# Covering an exposed strand edge on a bacterial thioesterase

The target is a thioesterase from Gammaproteobacteria, or possibly one domain of it; enzymes of this family cut thioester bonds. The binder, a 63-residue minibinder, covers a patch made of one β-strand, a neighbouring helix and the loops beside them. The strand offers backbone that another strand can pair with, and its side chains include several histidines. The helix adds both greasy and polar side chains, with acidic residues near the edges of the patch. Everything here is computed: the structures are models, and each effect on binding comes from a calculated interface score, with no experiment behind it.

Target sequence: MKTTRHHERFPDLEQLRELPVQLDYVIPPEWEDRNGHVNVQFYLALFELGGWKVLEEAGVDEDWFRRHAYSFFDLEHHLHYLAEIRVGERVTTYNRVVGRSAKRFHGMYYIVNKTRGRLAGTLEYISNGVDMNLRRTAPMPDELSRALDRLHAAHQRLSWAPQLCGLMAS

Starting binder sequence: NNGGKIRIVVDFSDDIMEEYPSEEEFRKMLEKFVKFLKKKGYDEENLEELYEQLLEDYREFRQ

Predicted structure:
Amino acid sequence: MKTTRHHERFPDLEQLRELPVQLDYVIPPEWEDRNGHVNVQFYLALFELGGWKVLEEAGVDEDWFRRHAYSFFDLEHHLHYLAEIRVGERVTTYNRVVGRSAKRFHGMYYIVNKTRGRLAGTLEYISNGVDMNLRRTAPMPDELSRALDRLHAAHQRLSWAPQLCGLMAS
Amino acid sequence: NNGGKIRIVVDFSDDIMEEYPSEEEFRKMLEKFVKFLKKKGYDEENLEELYEQLLEDYREFRQ
Repeated sequence: MKTTRHHERFPDLEQLRELPVQLDYVIPPEWEDRNGHVNVQFYLALFELGGWKVLEEAGVDEDWFRRHAYSFFDLEHHLHYLAEIRVGERVTTYNRVVGRSAKRFHGMYYIVNKTRGRLAGTLEYISNGVDMNLRRTAPMPDELSRALDRLHAAHQRLSWAPQLCGLMAS
Repeated sequence: NNGGKIRIVVDFSDDIMEEYPSEEEFRKMLEKFVKFLKKKGYDEENLEELYEQLLEDYREFRQ
């Protein structure tokens, strides 16, 4: 079914600001391709820079992951590339916790081109928890699962629903 | 225990058609992206398959 897409299906910028900003970032010159556009790889780089900051607010930061020898490896991404971002432009990003299982984290990351006032991309993701000592999937330590449950509960109270692809298991 | 495998789907918006790179530019960008994922520890065979998939999806989108 074909319809008018991102402004009708996706949250508007005011709705997104109900979430805390994860990354507030000016695109540096070294990210430019030859024609001045930001590559799709940089949308994924913006996720890597800021996507996990939602856990830092709950006390689960890079040091926590190292001390517990636990990490997330992404299993699935569904990316919508909605508008361009150029070098020198400012982006803000937002992360909505959709759900989790014992060892999987399901979320939606939003990339806003603040300079142009447009939602530039979305990235729906499933990440799998891994015990780095055993190098195998493993259930989340309790502190992490409680942090995710608190965030999920807070995000469930938002007035808007995430636009999920419907193909990801959580 | 997924062996470092990842599945990626990209939905390209018609709204910005003239802003998308050429197939050759996209291919070069995709090569850099796959190299980045390889450094992060994802499975190399899976990444080769992903490269071919995304490139073909882009070709079809650009038709």

In the starting model, binder strand residues R7, V9 and D11 pair through their backbones with target residues L75, H77, L79 and Y81. Binder residues I6, I8, V10 and F12 add side-chain contacts along the same strand. The binder's second helix, including M29, K32, F33 and K40, lies near target residues N39 to E48. Y42, in the loop after that helix, reaches back to the strand at D74.

1. Trial 1 tested the swap Y42F in the binder's loop. It was predicted to be harmful, so the parent sequence stayed as it was. Y42 had used its side chain to hydrogen-bond to the backbone of target D74. Phenylalanine keeps the ring but has no hydroxyl, so that bond cannot form, which probably contributed to the loss. The model gave no reliable placement for F42.

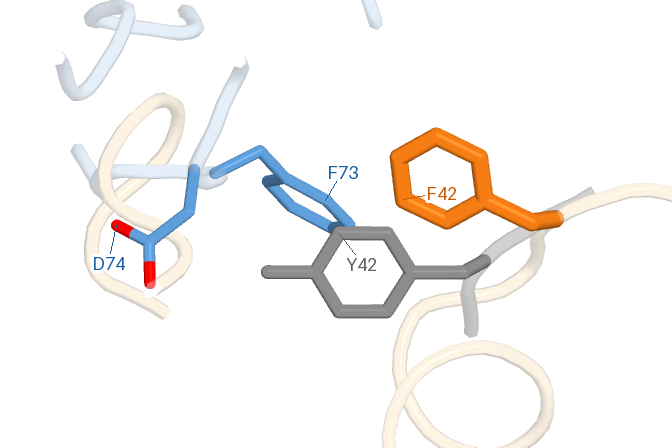
Close-up of Y42F laid onto the earlier design's pose, near target residues F73 and D74, with the old side chain in gray, the new one in orange and the target's residues in blue. In every panel, a dashed line is a polar contact in that particular model; the text goes by what most predictions agree on, which may be fewer bonds.

2. Trial 2 combined K32M and F33Y, neighbours on the binder's second helix. The pair was predicted to bind better than the parent sequence and became the new parent. K32 had rested on target Q41; M32 touched both Q41 and F42. F33 had contacted Q41 and L44, with its backbone bonded to Q41. Y33 kept L44 and gained contact and a hydrogen bond with H77. A likely reason is that methionine suits the greasy side of F42 while tyrosine adds a polar group near H77. The binder also shifted, and the two swaps were not separated, so neither can claim the gain.

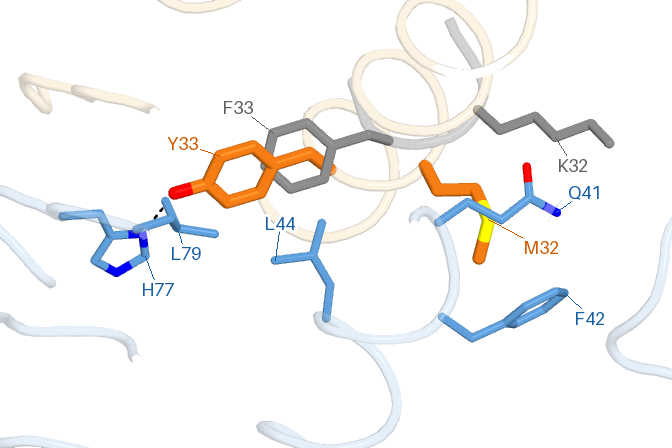
Close-up of K32M and F33Y, with target residues Q41, F42, L44, H77 and L79.

3. Trial 3 tested F12R on the binder's strand. It ranked far worse, and the parent sequence was kept. F12 had lain against target residues M1 and Y81, with its backbone bonded to T4. The model could not place R12 with confidence. Arginine is charged where phenylalanine was greasy and aromatic, so a poor match to M1 and Y81 is a reasonable inference.

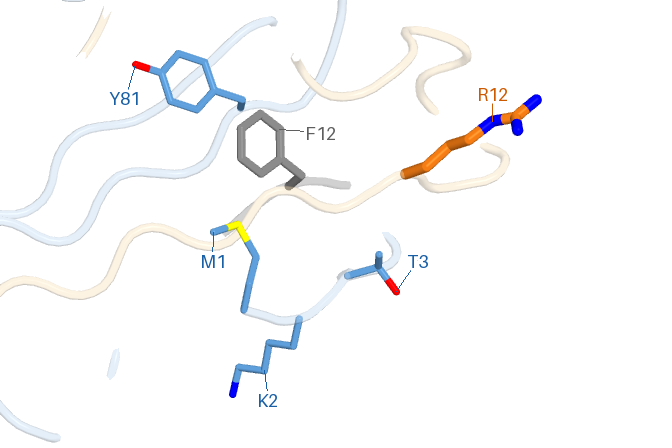
Close-up of F12R laid onto the earlier design's pose, with target residues M1, K2, T3 and Y81.

4. Trial 4 tested I6R, just before the binder's strand. The swap was predicted to be severely damaging and was dropped. I6 had touched target residues D74, L75 and H77. Although arginine could in principle attract the acidic D74, the model settled on no dependable position for it. Losing a compact, greasy side chain beside L75 may have cost more than the new charge could return.

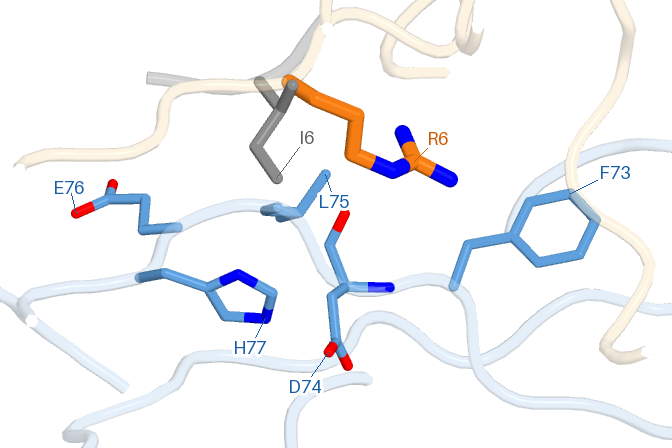
Close-up of I6R, with target residues F73, D74, L75, E76 and H77.

5. Trial 5 tested I6N at the same binder position. It too was predicted to destabilize the complex strongly, leaving the parent sequence unchanged. The contacts at stake were again those with D74, L75 and H77, and N6 had no trustworthy placement. Asparagine is polar but uncharged, which suggests that this spot favors a greasy side chain and that charge alone was not the problem.

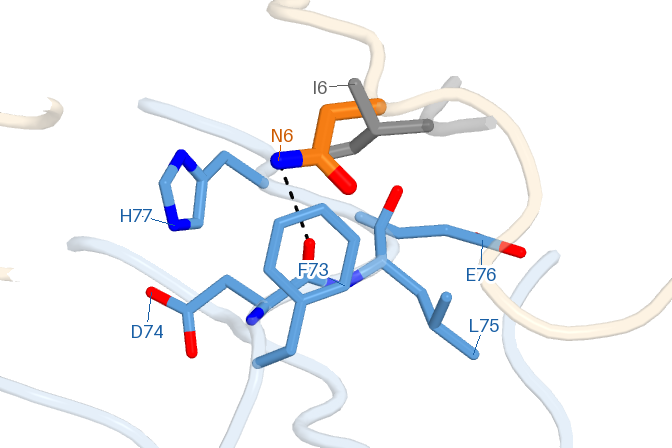
Close-up of I6N, with target residues F73, D74, L75, E76 and H77.

6. Trial 6 combined D14Y, at the start of the binder's first helix, with Y42R in the loop. Together they ranked far worse and were not carried forward. D14 had only brushed target residues T3, T4 and R5. Y42 had touched F73 and D74 and hydrogen-bonded to the backbone of D74. Neither new side chain was placed reliably. Loss of the tyrosine's contacts is a plausible contributor, but the trial cannot divide the blame.

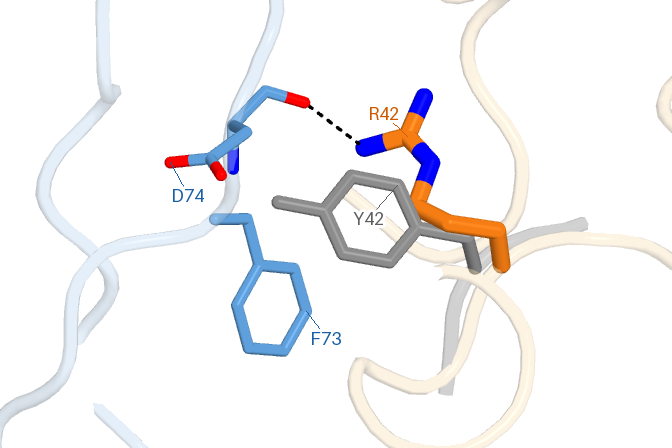
Close-up of Y42R, with target residues F73 and D74.

7. Trial 7 combined P21W, in a binder loop, with M32S on the second helix. The pair was predicted to bind worse, and the parent sequence remained in place. W21 kept the proline's contact with target V40 and added N39. S32 gained a hydrogen bond to Q41 but gave up M32's contact with F42, perhaps because serine is smaller and more polar. Elsewhere, binder residues Y58 and F61 lost contact with target M1. The two swaps cannot be judged separately.

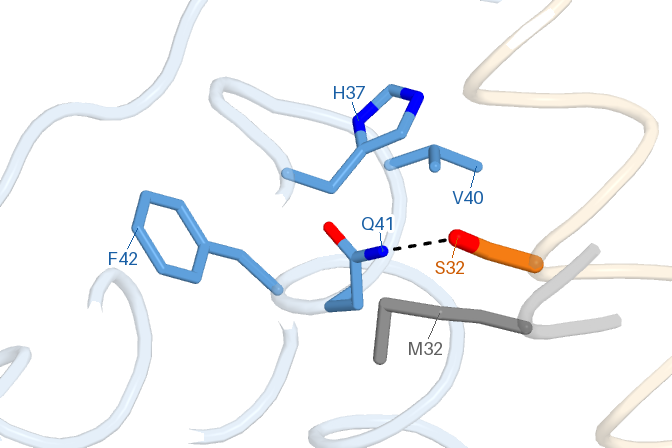
Close-up of M32S, with target residues H37, V40, Q41 and F42.

8. Trial 8 tested E19M on the binder's first helix. It was predicted to be strongly advantageous and became the new parent sequence. E19 had no steady contact in the parent, and in the starting model it had sat close to target E84, another acid. M19 touched both H37 and E84. Removing a negative charge near E84 while adding a flexible, greasy side chain is a likely reason. The pose also shifted: binder F12 now met V40, and S13 bonded to the backbone of Y81.

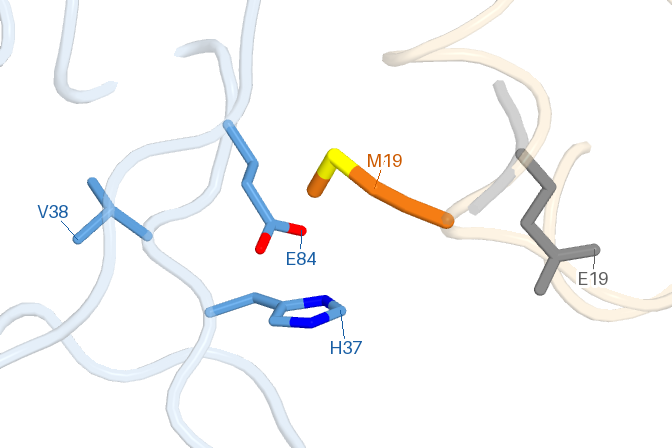
Close-up of E19M, with target residues H37, V38 and E84.

9. Trial 9 combined D11E and F12M on the binder's strand. The pair was predicted to be tolerated, ranking level with the parent sequence, which was retained. E11 kept the backbone pairing with target L79 and Y81 and its contact with H80, while adding a hydrogen bond to H78. M12 kept F12's contacts with V40 and Y81. Both swaps preserve chemical character, acid for acid and greasy for greasy, which fits the flat result.

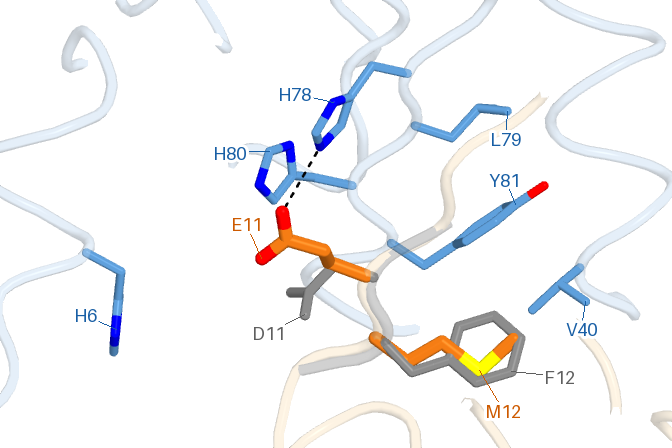
Close-up of D11E and F12M, with target residues H6, V40, H78, L79, H80 and Y81.

10. Trial 10 combined I8V with D11E, both on the binder's strand. This pair was also predicted to be harmless but brought no gain, so the parent sequence stood. V8 touched target H77 where I8 had touched L79. E11 again kept its backbone pairing and gained the bond to H78. The contacts changed in detail without a clear overall advantage.

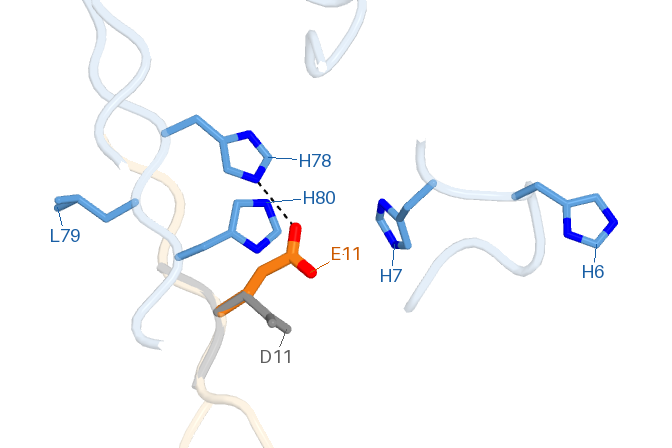
Close-up of D11E, with target residues H6, H7, H78, L79 and H80.

11. Trial 11 tested V9S on the binder's strand. It ranked about equal to the parent sequence and was not adopted. The backbone bonds to target H77 and L79 survived, and V9's greasy contact with H78 gave way to a hydrogen bond from S9. One kind of contact probably compensated for the other.

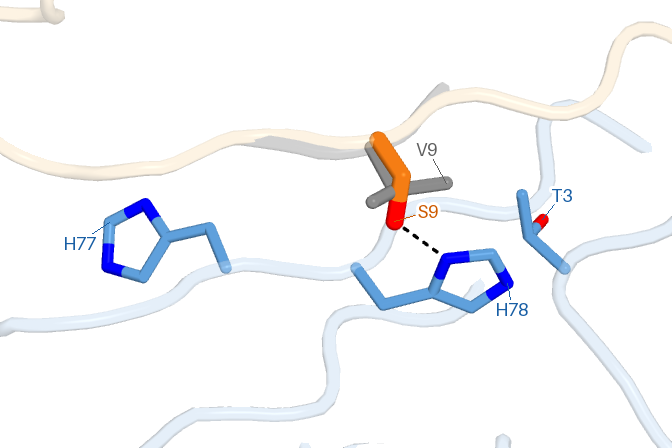
Close-up of V9S, with target residues T3, H77 and H78.

12. Trial 12 combined I8V and V9S. The pair was predicted to be very harmful, and the parent sequence was kept. V8 again touched target H77 instead of L79, and S9 again bonded to H78 with its backbone pairing intact. Binder K28 also came near target R34, where like charges would repel. These contacts do not clearly account for so large a drop, and the pair does not show which swap drove it.

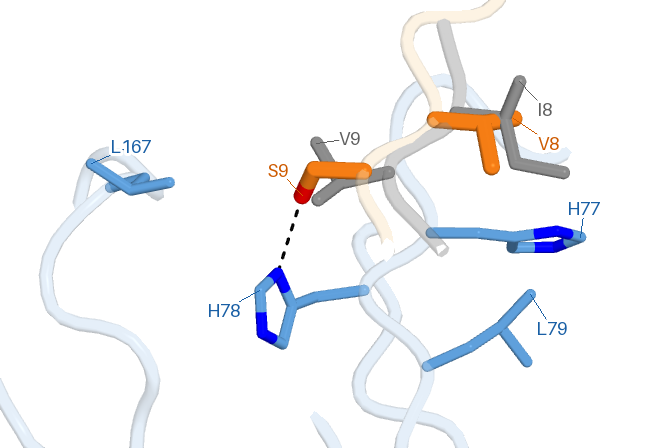
Close-up of I8V and V9S, with target residues H77, H78, L79 and L167.

13. Trial 13 tested M32E on the binder's second helix. It ranked far worse, so M32 stayed. M32 had lightly touched target residues D33, N39 and Q41; E32 kept only a slight touch on Q41. A negative charge is a doubtful fit near D33, which may be part of the reason. The binder's strand also lost one of its backbone bonds, between D11 and Y81.

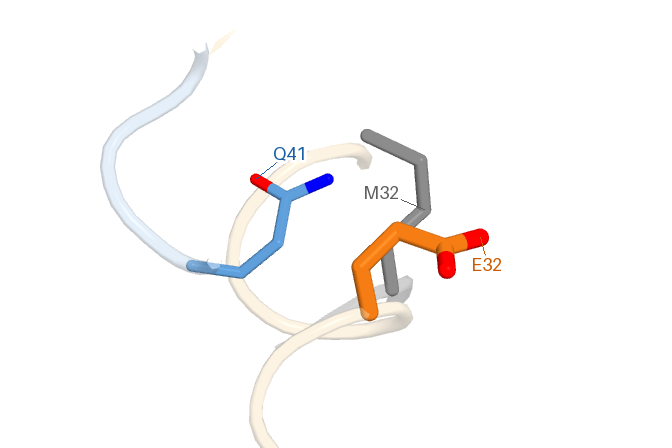
Close-up of M32E, with the old binder laid onto the new pose and target residue Q41 shown.

14. Trial 14 tested I8V alone. It was predicted to destabilize the complex strongly, and the parent sequence was retained. The contact moved from target L79 to H77, the pose shifted, and D11's backbone bond to Y81 and F12's contact with V40 disappeared. Valine's smaller size may have weakened the fit. Why the same swap looked harmless beside D11E is not explained by the contacts.

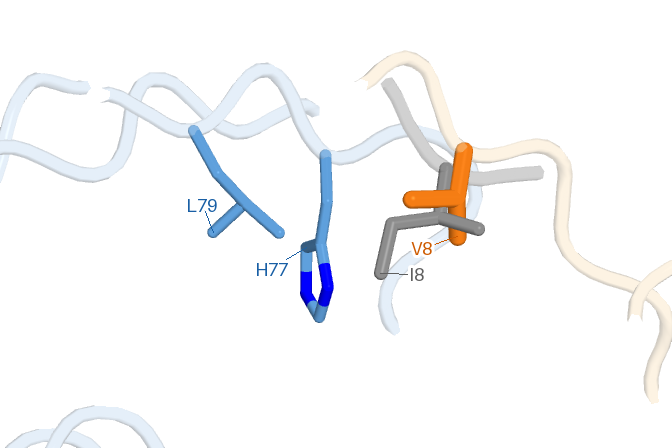
Close-up of I8V, with target residues H77 and L79.

15. Trial 15 combined I16M, on the binder's first helix, with M32L on its second. The pair was predicted to be neutral, so nothing was carried forward. M16 kept I16's contacts with target Y81, L82 and A83, and L32 still touched Q41 lightly. Both swaps exchange one greasy side chain for another, a likely reason for the small effect. The salt bridge between binder R7 and target E76 vanished without a visible penalty.

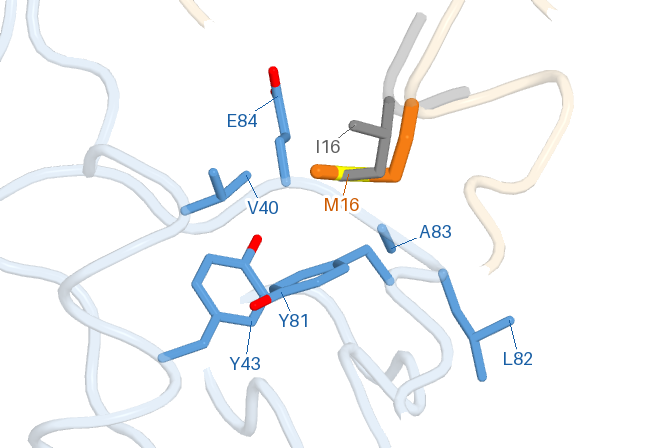
Close-up of I16M, with target residues V40, Y43, Y81, L82, A83 and E84.

16. Trial 16 combined R7A, on the binder's strand, with F36L on its second helix. Together they were predicted to be highly damaging and were rejected. A7 kept the backbone bonds to target L75 and H77 but lost R7's contact and salt bridge with E76. L36 kept L44 but lost Q41. The pose shifted as well, and D11's backbone bond to Y81 was lost. Less side-chain contact is a plausible cause, though neither swap was isolated.

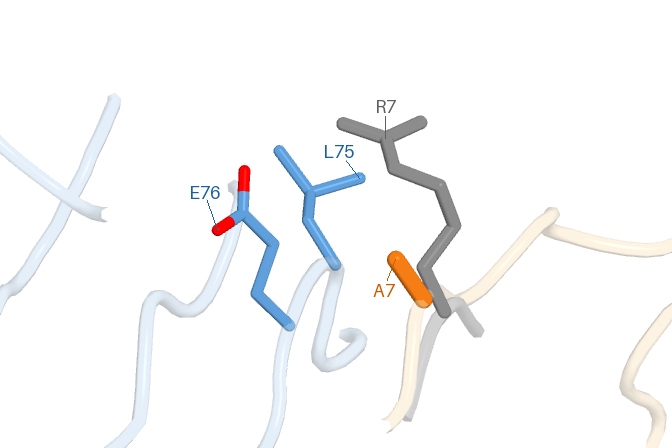
Close-up of R7A, with target residues L75 and E76.

17. Trial 17 tested D11E alone. It was predicted to be tolerated, with no real change in rank, and the parent sequence was kept. E11 preserved the backbone pairing with target L79 and Y81 and the contact with H80, and it added a hydrogen bond to H78. Keeping the same charge probably explains why so little changed; the extra bond brought no predicted benefit.

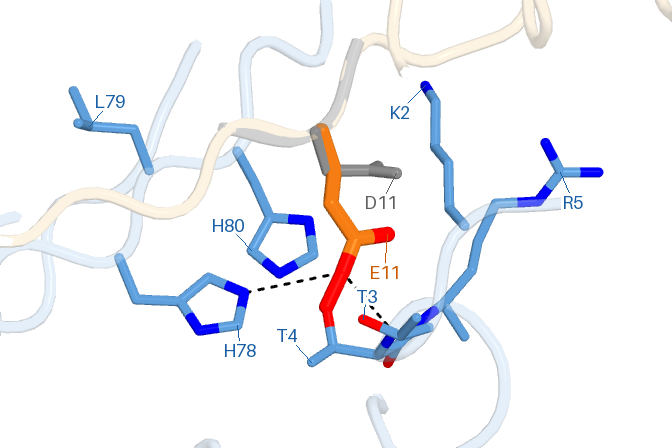
Close-up of D11E, with target residues K2, T3, T4, R5, H78, L79 and H80.

The overall best was the parent sequence set in trial 8, which carries K32M, F33Y and E19M. It is predicted to bind far better than the starting design.

Final binder sequence: NNGGKIRIVVDFSDDIMEMYPSEEEFRKMLEMYVKFLKKKGYDEENLEELYEQLLEDYREFRQ

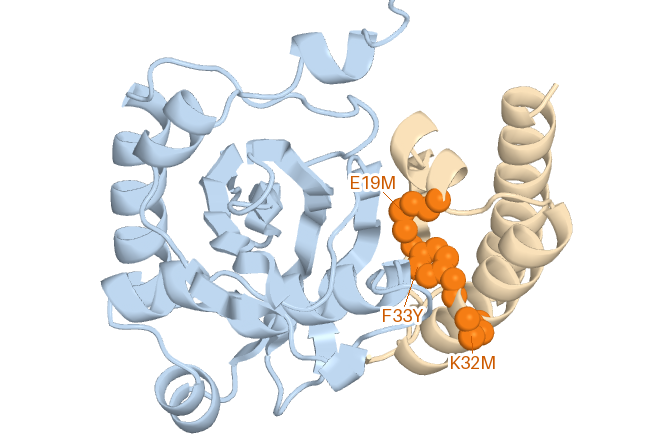
The whole final complex, with the target in pale blue, the binder in pale orange and the side chains that differ from the start as orange spheres.

What this target wants, according to the predictions, is a binder strand that pairs with target residues L75 to Y81, supported by side chains that match what lies beside them. Binder position 6 favors a greasy residue such as isoleucine; arginine and asparagine both fared very badly. Position 12 should also stay greasy: arginine was damaging, while methionine was tolerated alongside D11E. Isoleucine is the safer choice at position 8, though valine gave mixed results. Positions 9 and 11 are more forgiving, provided the backbone pairing holds.

On the helices, position 19 favors methionine over an acid near target E84. Position 32 favors methionine or perhaps leucine, and glutamate should be avoided; serine was tested only with another swap. Tyrosine at 33 came in with a helpful pair, so its own share is unknown. In the loop, Y42 is worth keeping for its hydroxyl, which bonds to H77 in the final model. Retaining R7 and F36 together is prudent, although their separate value remains unsettled.